# A minibinder meets the Clostridium OsmY homolog

Let us begin with a phenylalanine. It sits in a loop of our target, a large, oily ring in a site otherwise rich in aspartates, serines and asparagines. The target is a Clostridium homolog of OsmY, the osmotically induced protein of E. coli.

Target sequence: MAFSDSSIQSSIKSYIHDSMNDTADDINVSTHDGCVLLSGCVNVLAEKIKAEEISKKVEGVKKVENDITISMDGSSSDKQLTDLLNDNLRNCSRHESFVGVTGKVNGGSALLLGEVDSQDDKESAVREATKTFGITNVVDTIKVR

Starting minibinder, 70 residues long: SPPETLRERFERKARKVVRRLKARGRPFTARDIAREFSERYLWTFYQYIRRRFFGSEEGVLRFLARIAAE

Predicted complex (target, then binder):
């Protein structure tokens, strides 16, 4: 009984502000009986995931419902988003770790295929995909050698 | 009211970055704005915006210089 809804809500808001910089201003947090609702509109999937991860770690939280939407540009085709995803994988700082990875986008869902040398490389490729604009979901079929 | 467009979202966030840089009290360039934006909102988001709405790095830097002069 030490965790009121307002206490939980304030903690979540504080951690989101500390961890997510100015993106935190786009996220709404409401809490009822330890059940947290996240809402608002963020720029990329990675931000939606991060807000949920932060919220789940706060004491007193029983459940997190993540209704955050991701900002979209209605003019982008699956081919354009596929090219963007693969460009980002190729041009990020860890690009050498991802040389064996290819992405394909269908309807905002990014399918990652290929092989990497370690679980860390696999997780990093997924993380880079979640930072790519226009991606709402990642399907990870990358194999670790 | 109607939802914020992606262009409006970028411009609002860019103006926030400019305010932050002005508060530091040191000279800064349009490229400094782009770098700070990318650190706060991700490089990949910035690159998408640049390509989609400005056509080139020169184009987005010209826009950023203009809002800094406001």
């Amino acid at each position: 009984m030490a965790f009121s809804d307002s206490s939980i809500q304030s903690s979540i808001k504080s951690y989101i502000h500390d961890s997510m910089n100015d993106t935190a201003d786009d996220i709404n947090v409401s809490t009822h009986d330890g059940c947290v609702l996240l809402s608002g509109c963020v720029n990329v999937l990675a931000e939606k995931i991060k807000a949920e991860e932060i919220s789940k770690k706060v004491e007193g939280v029983k459940k997190v419902e993540n209704d955050i939407t991701i900002s979209m540009d209605g003019s982008s085709s699956d081919k354009q988003l596929t090219d963007l995803l693969n460009d980002n994988l190729r041009n990020c700082s860890r690009h050498e770790s991802f040389v064996g990875v290819t992405g394909k986008v269908n309807g905002g869902s990014a399918l990652l295929l290929g092989e990497v040398d370690s679980q860390d490389d696999k997780e990093s490729a997924v993380r880079e995909a979640t930072k790519t604009f226009g991606i709402t979901n990642v399907v990870d079929t990358i194999k670790v050698r | 009211s109607p939802p914020e467009t992606l262009r409006e979202r970028f411009e609002r966030k860019a103006r926030k970055v400019v305010r932050r840089l002005k508060a530091r009290g040191r000279p800064f360039t349009a490229r400094d704005i782009a770098r700070e934006f990318s650190e706060r909102y991700l490089w990949t988001f910035y690159q998408y915006i640049r390509r989609r709405f400005f056509g080139s790095e020169e184009g987005v830097l010209r826009f950023l210089a203009r809002i800094a002069a406001e």

Every structure and binding effect we discuss is inferred by computation, and none is measured. Each round alters the best design so far, and substitutions carry forward only when I say so.

## Helix 2 and the loop beyond it

Round 1 changes binder leucine 42 to serine, in the loop between helices 2 and 3, where leucine rests against target Lys131. The variant is predicted to bind more tightly, so we keep it. Ser42 has no lasting partner, but the binder shifts: its Glu4 and Leu6 reach target Ser71, while its Thr44 leaves target Asn88 and Lys131. The benefit may come from this repositioning.

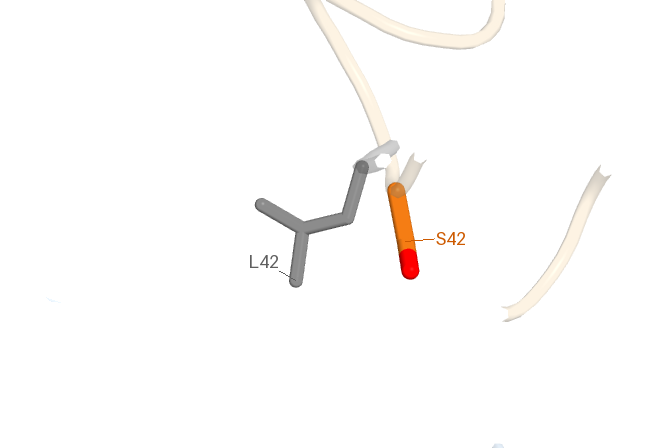
Leucine 42 to serine, with the old binder overlaid on the new pose; close-ups show old side chains in gray, new ones in orange and target residues in blue, though none is near enough here. Dashes in these pictures mark polar contacts in a single prediction; the description keeps to bonds found in a majority of the models.

Round 2 takes binder arginine 40 to lysine. This helix 2 arginine holds target Asp22 through packing, a salt bridge and a hydrogen bond between backbones. The substitution is predicted to be tolerated, without a gain, so arginine stays. Lysine retains only the backbone bond, and new contacts from binder Lys13 and Tyr41 may make up the difference.

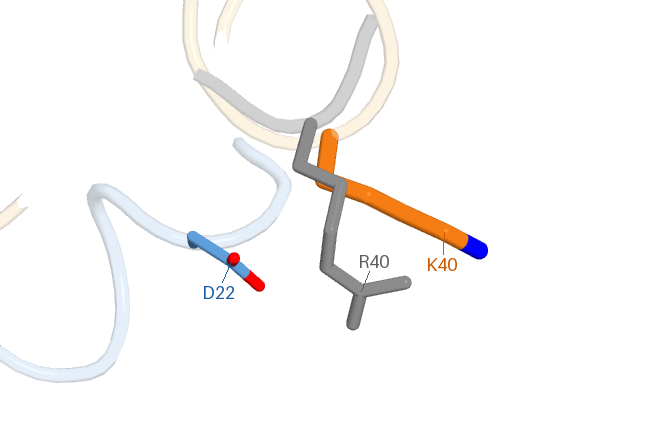
Arginine 40 to lysine, beside target Asp22.

## Around the binder's aromatic residues

Round 3 pairs binder arginine 9 to tyrosine with phenylalanine 45 to valine. From helix 1, the arginine forms a salt bridge to target Asp26, touches Val42, and hydrogen-bonds to Asn43 and the Cys41 backbone. From helix 3, the phenylalanine lies against target Asn43 and Phe133. The pair is predicted to be severely damaging. No reliable binding arrangement emerges, and we cannot divide the blame.

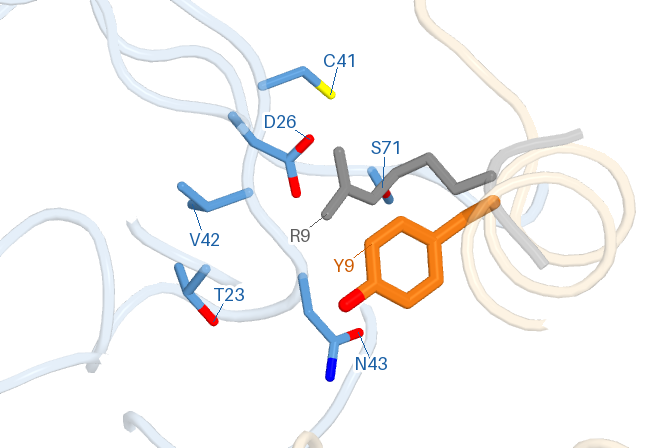
Arginine 9 to tyrosine, among target Asp26, Cys41, Val42 and Asn43.

In round 4 we change binder tyrosine 41 to phenylalanine, removing the hydroxyl from a helix 2 ring that leans on target Asp22. This underperforms in silico. The ring still meets Asp22, but binder Glu4 and Leu6 lose their contacts with target Ser71. Perhaps the hydroxyl influences how the whole binder sits.

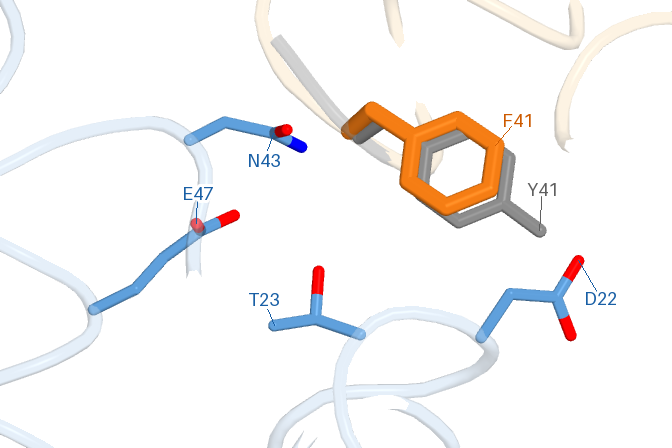
Tyrosine 41 to phenylalanine near target Asp22, Thr23 and Asn43, with the old binder overlaid on the new pose.

Round 5 turns binder arginine 52 to glutamine. In helix 3, the arginine makes a salt bridge with target Asp73 and hydrogen bonds with Ser75 and Ser76. The substitution is predicted to diminish binding. Glutamine bonds to target Gln80 instead, and a neutral amide is probably a poor exchange for a positive charge beside that aspartate.

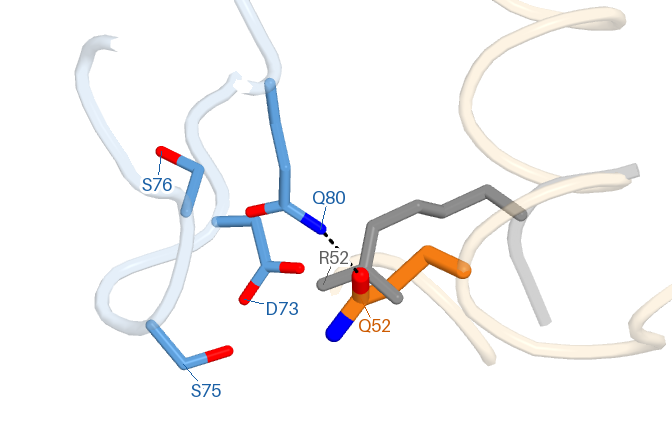
Arginine 52 to glutamine, with target Asp73, Ser75, Ser76 and Gln80.

Round 6 combines binder glutamate 4 to isoleucine with tyrosine 48 to glutamine. The glutamate, in the opening loop, has a backbone hydrogen bond with target Ser71. The tyrosine, in helix 3, bonds to target Asp73 and nestles against Leu84 and Phe133. We get a far poorer predicted binder, with no dependable model of the complex. Losing the ring could matter, but either substitution might be responsible.

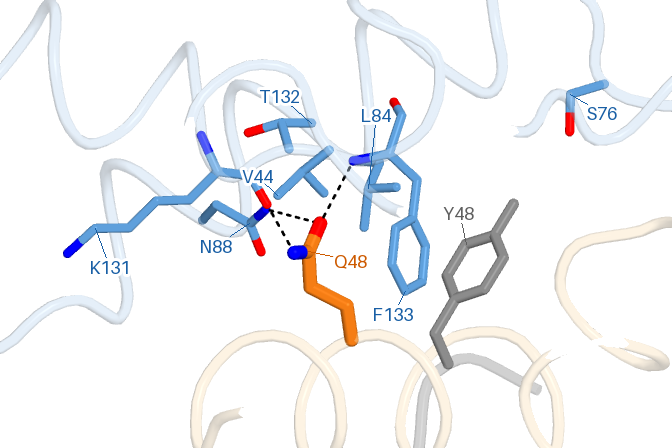
Tyrosine 48 to glutamine, near target Ser76, Leu84 and Phe133.

Round 7 changes binder tyrosine 48 to glutamate alone, at that same junction of target Asp73, Leu84 and Phe133. It is predicted to bind far more weakly, and its placement is again uncertain. The likely trouble is that we remove a ring from hydrophobic neighbors while bringing a negative charge toward an aspartate.

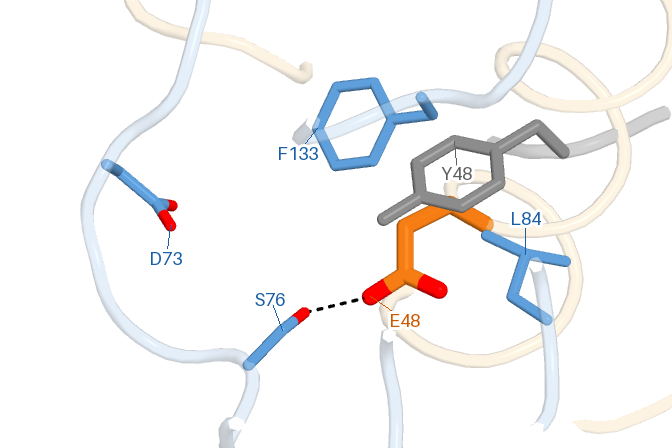
Tyrosine 48 to glutamate, with target Asp73, Ser76, Leu84 and Phe133.

Round 8 brings binder phenylalanine 45 to tyrosine together with valine 60 to leucine. The ring touches target Asn43 and Phe133, while the valine, in helix 4, has no regular contact with the target. The combination underperforms in silico. Tyr45 keeps the same neighbors and Leu60 stays out of the interface, but binder Glu4 and Leu6 lose contacts with target Ser71. That loss may contribute, whichever substitution causes it.

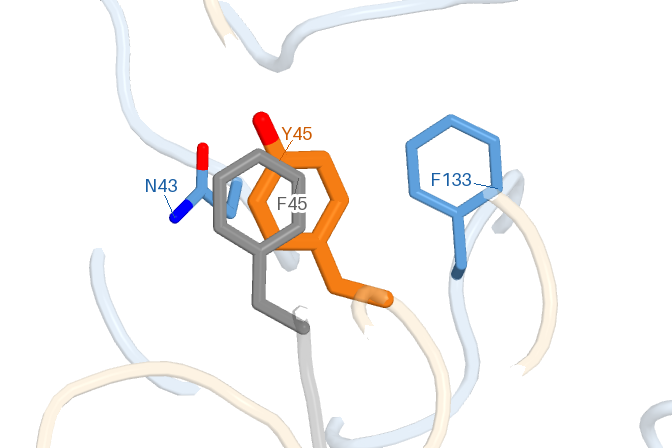
Phenylalanine 45 to tyrosine, beside target Asn43 and Phe133.

## The surface around target Asp26 and Asn43

Round 9 changes binder lysine 13 to glutamine, in helix 1, where lysine forms a salt bridge with target Asp26. This is predicted to boost binding greatly, and it joins the best design so far. Glutamine hydrogen-bonds to both Asp26 and Asn43 of the target. The binder also shifts, returning its Thr44 to target Asn88 and Lys131. An amide can both donate and accept hydrogen bonds, so linking these neighbors may be worth more than the charge was.

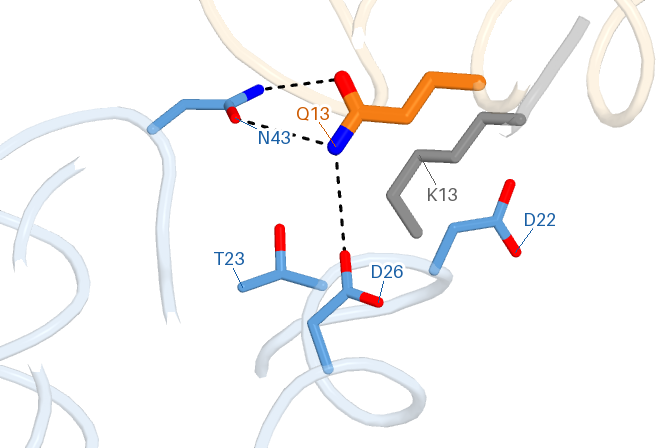
Lysine 13 to glutamine, with target Asp22, Thr23, Asp26 and Asn43.

Round 10 takes that binder glutamine 13 to leucine, replacing the link between target Asp26 and Asn43 with a hydrocarbon of similar size. The result is a poorer predicted binder. Leucine only grazes Asp26, and the binder moves again, which suggests that the amide's hydrogen bonds matter.

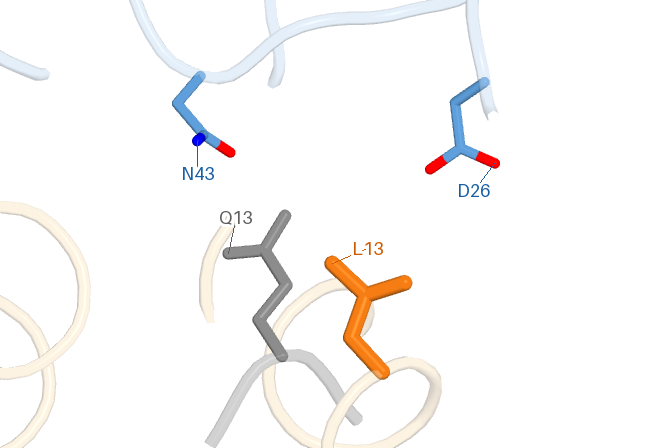
Glutamine 13 to leucine, beside target Asp26 and Asn43.

In round 11, binder phenylalanine 45 to tyrosine comes by itself, at the ring facing target Asn43 and Phe133. It underperforms heavily in silico. Tyrosine touches the same residues, so the contacts do not explain the drop. Possibly the added hydroxyl is enclosed without a good partner.

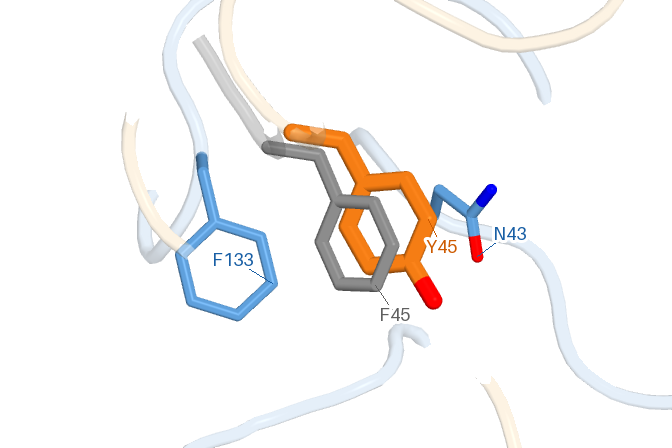
Phenylalanine 45 to tyrosine, with target Asn43 and Phe133.

Round 12 joins binder arginine 9 to serine with tryptophan 43 to arginine. The old arginine engages target Asp26, Cys41, Val42 and Asn43, and the helix 3 tryptophan lies against target Asn88. Together they are predicted to be advantageous, and both carry forward. Binder Ser9 bonds only to target Asn43, and binder Arg43 finds no stable partner. The binder resettles, however, bringing its Glu4 and Leu6 back to target Ser71. That may repay the lost contacts, though neither substitution can claim the credit alone.

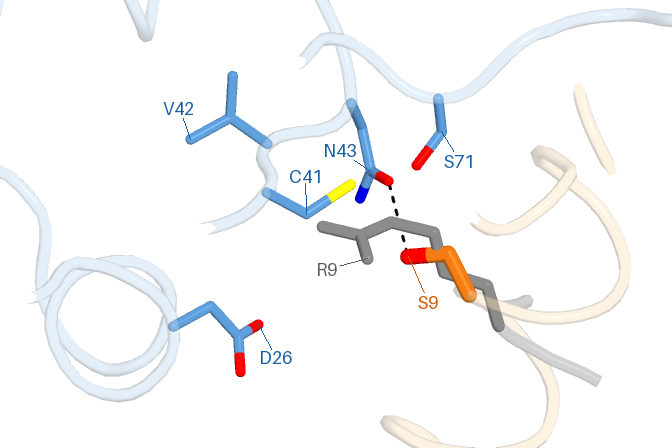
Arginine 9 to serine, among target Asp26, Cys41, Val42, Asn43 and Ser71.

Round 13 couples binder proline 3 to threonine with glutamine 13 to tyrosine. The proline, in the opening loop, just brushes target Thr69, while the glutamine bonds to target Asp26 and Asn43. This variant is predicted to bind much more weakly, and it cannot be placed with confidence. A bulky ring may not fit where the amide sits, but the proline's loss could also contribute.

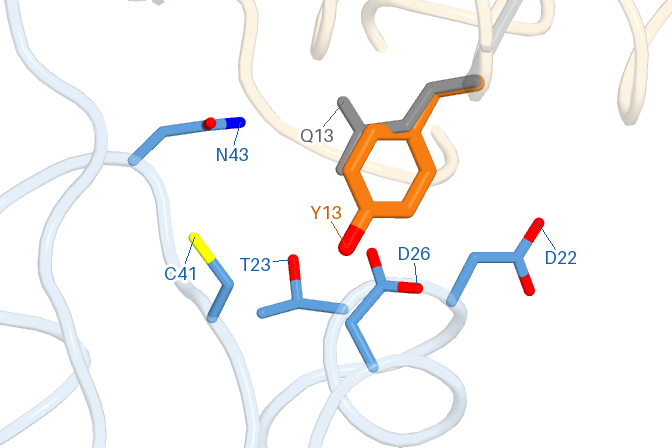
Glutamine 13 to tyrosine near target Asp22, Asp26 and Asn43, with the variant overlaid on the earlier pose.

Round 14 changes binder phenylalanine 37 to tyrosine, at a helix 2 position with no consistent target contact. Binding is predicted to diminish. Tyrosine skims target Asn43, which loses its contacts with binder Leu6 and Ser9, and that serine turns to target Ser71. The hydroxyl may be disturbing an already well-occupied spot.

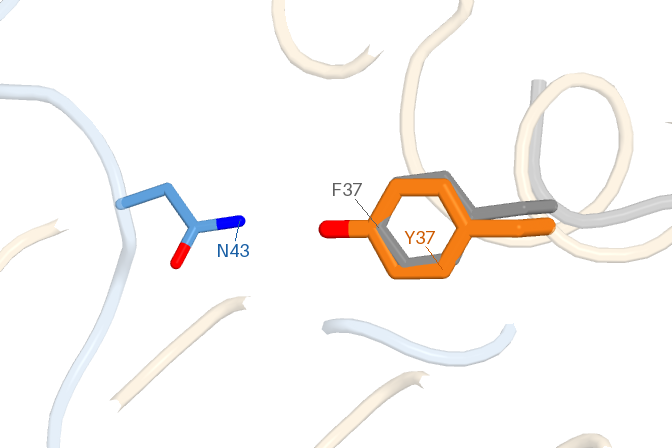
Phenylalanine 37 to tyrosine, beside target Asn43.

Round 15 revisits binder tyrosine 41 to phenylalanine, with the tyrosine now resting on target Asp22 and Thr23. The variant is predicted to bind more weakly. Phenylalanine keeps Asp22 but loses Thr23. Taken with round 4, this suggests that the polar surface here prefers a ring with a polar tip.

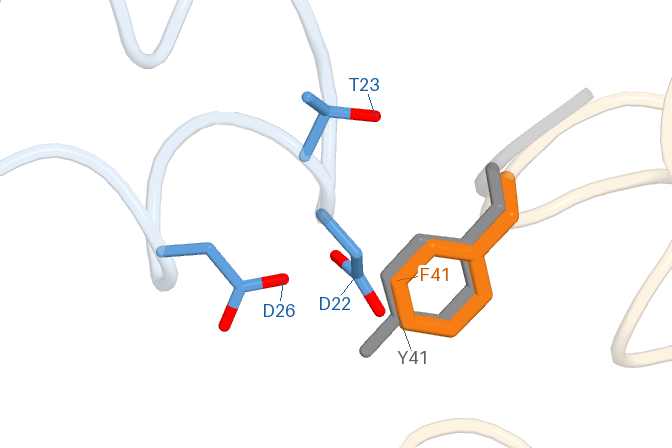
Tyrosine 41 to phenylalanine, with target Asp22, Thr23 and Asp26.

## The target loops carrying Met72 and Phe133

Round 16 turns binder leucine 6 to proline. Early in helix 1, this leucine fits against target Asn43, Ser71, Met72 and Asp73, and its backbone hydrogen-bonds to that of Met72. The substitution is predicted to be very damaging, leaving no trustworthy complex. Proline lacks a backbone amide hydrogen and has less reach than leucine, so it may cost both the bond and the packing.

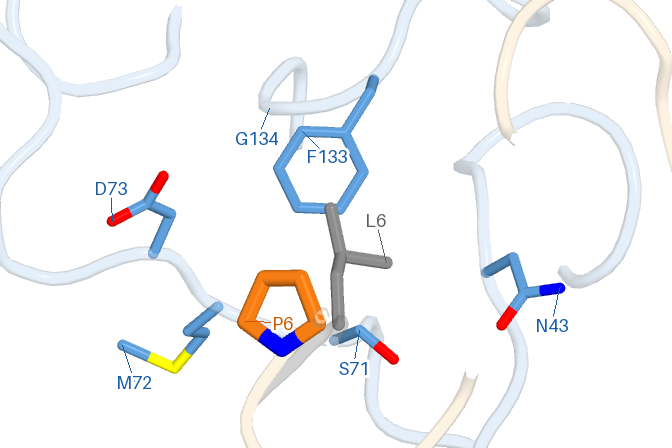
Leucine 6 to proline, among target Asn43, Ser71, Met72 and Asp73.

Round 17 takes binder phenylalanine 45 to methionine, exchanging the ring against target Asn43 and Phe133 for a flexible chain. It underperforms in silico. Methionine touches target Leu84, Asn88, Thr132 and Phe133, but leaves target Asn43, as do binder Leu6 and Gln13. The rigid ring may help keep that cluster in place.

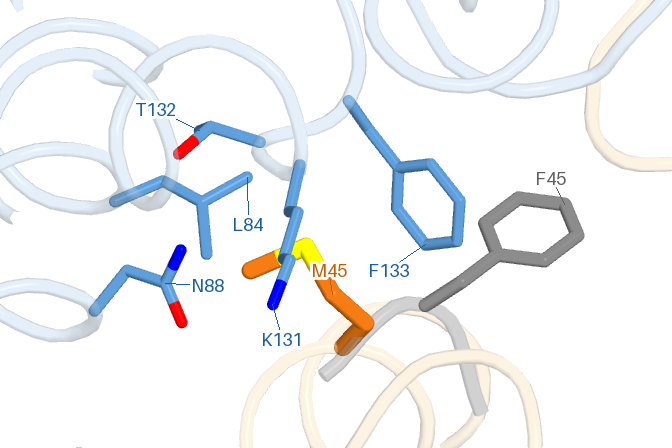
Phenylalanine 45 to methionine near target Leu84, Asn88, Thr132 and Phe133, with the old binder overlaid on the new pose.

Round 18 combines binder leucine 6 to proline with serine 9 to arginine. The leucine lies along target Ser71 to Asp73, and the serine bonds to target Asn43. This is a much poorer predicted binder. Arginine recovers its earlier partners, and proline touches target Met72, Asp73 and Phe133, but without the backbone bond to Met72. Given round 16, proline is the likelier cause, and arginine's contacts do not appear to compensate.

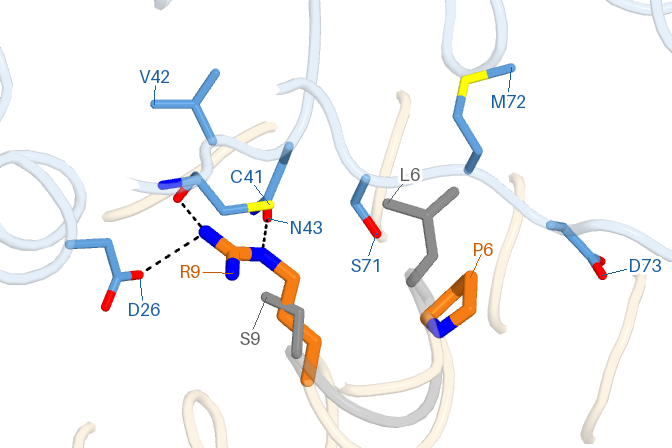
Leucine 6 to proline and serine 9 to arginine, with target Asp26, Cys41, Asn43, Met72 and Asp73.

Round 19 changes binder tyrosine 48 to phenylalanine, where tyrosine bonds to target Asp73 and rests against Phe133. The two designs perform about equally in silico, so tyrosine stays. The hydrogen bond disappears while the contact with Phe133 survives. Set beside glutamate and glutamine at this position, that points to the ring as the important part.

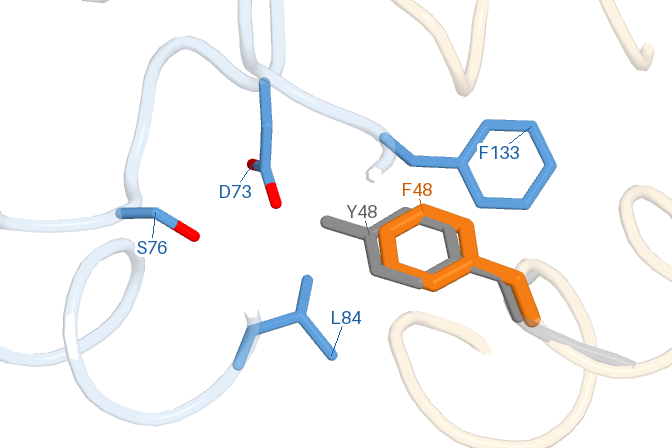
Tyrosine 48 to phenylalanine, with target Asp73, Ser76, Leu84 and Phe133.

## The whole interface

The best design overall comes from round 12, and it far outperforms the starting design in silico, with a confidently predicted interface. It carries leucine 42 to serine, lysine 13 to glutamine, arginine 9 to serine and tryptophan 43 to arginine.

Final sequence: SPPETLRESFERQARKVVRRLKARGRPFTARDIAREFSERYSRTFYQYIRRRFFGSEEGVLRFLARIAAE

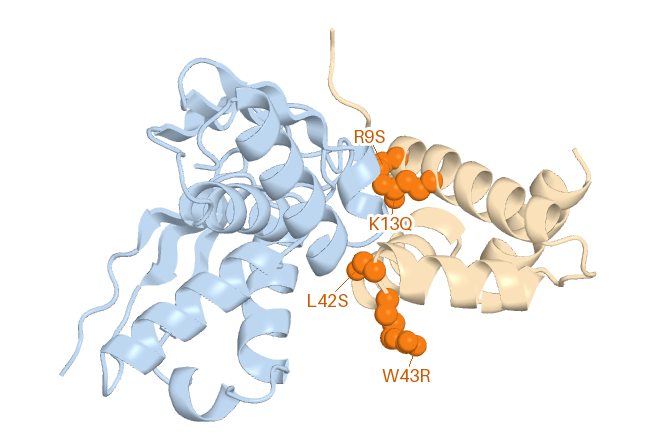
The final complex, with the target in pale blue, the binder in pale orange and the side chains that differ from the start as orange spheres.

So what does this target want? Against its Phe133, the predictions favor aromatic rings: phenylalanine at binder position 45, and tyrosine or phenylalanine at 48. Between target Asp26 and Asn43, they favor glutamine at binder position 13. Along the target's Met72 loop, they favor leucine at binder position 6, with its backbone free to hydrogen-bond. Small serines suit binder positions 42 and 9, although the gain at 9 is seen only alongside binder Arg43.

For the acidic patches, the predictions favor binder Arg52 opposite target Asp73, and binder Tyr41 with arginine or lysine at 40 beside target Asp22. Binder Arg12, Lys16 and Arg20 also form modelled salt bridges, though no round tests them.

Finally, the predictions argue against proline at binder position 6, leucine and perhaps tyrosine at 13, an added hydroxyl at 37 or 45, and a missing one at 41. They also disfavor giving up the charge at 52, or either of the rings that meet the target's phenylalanine.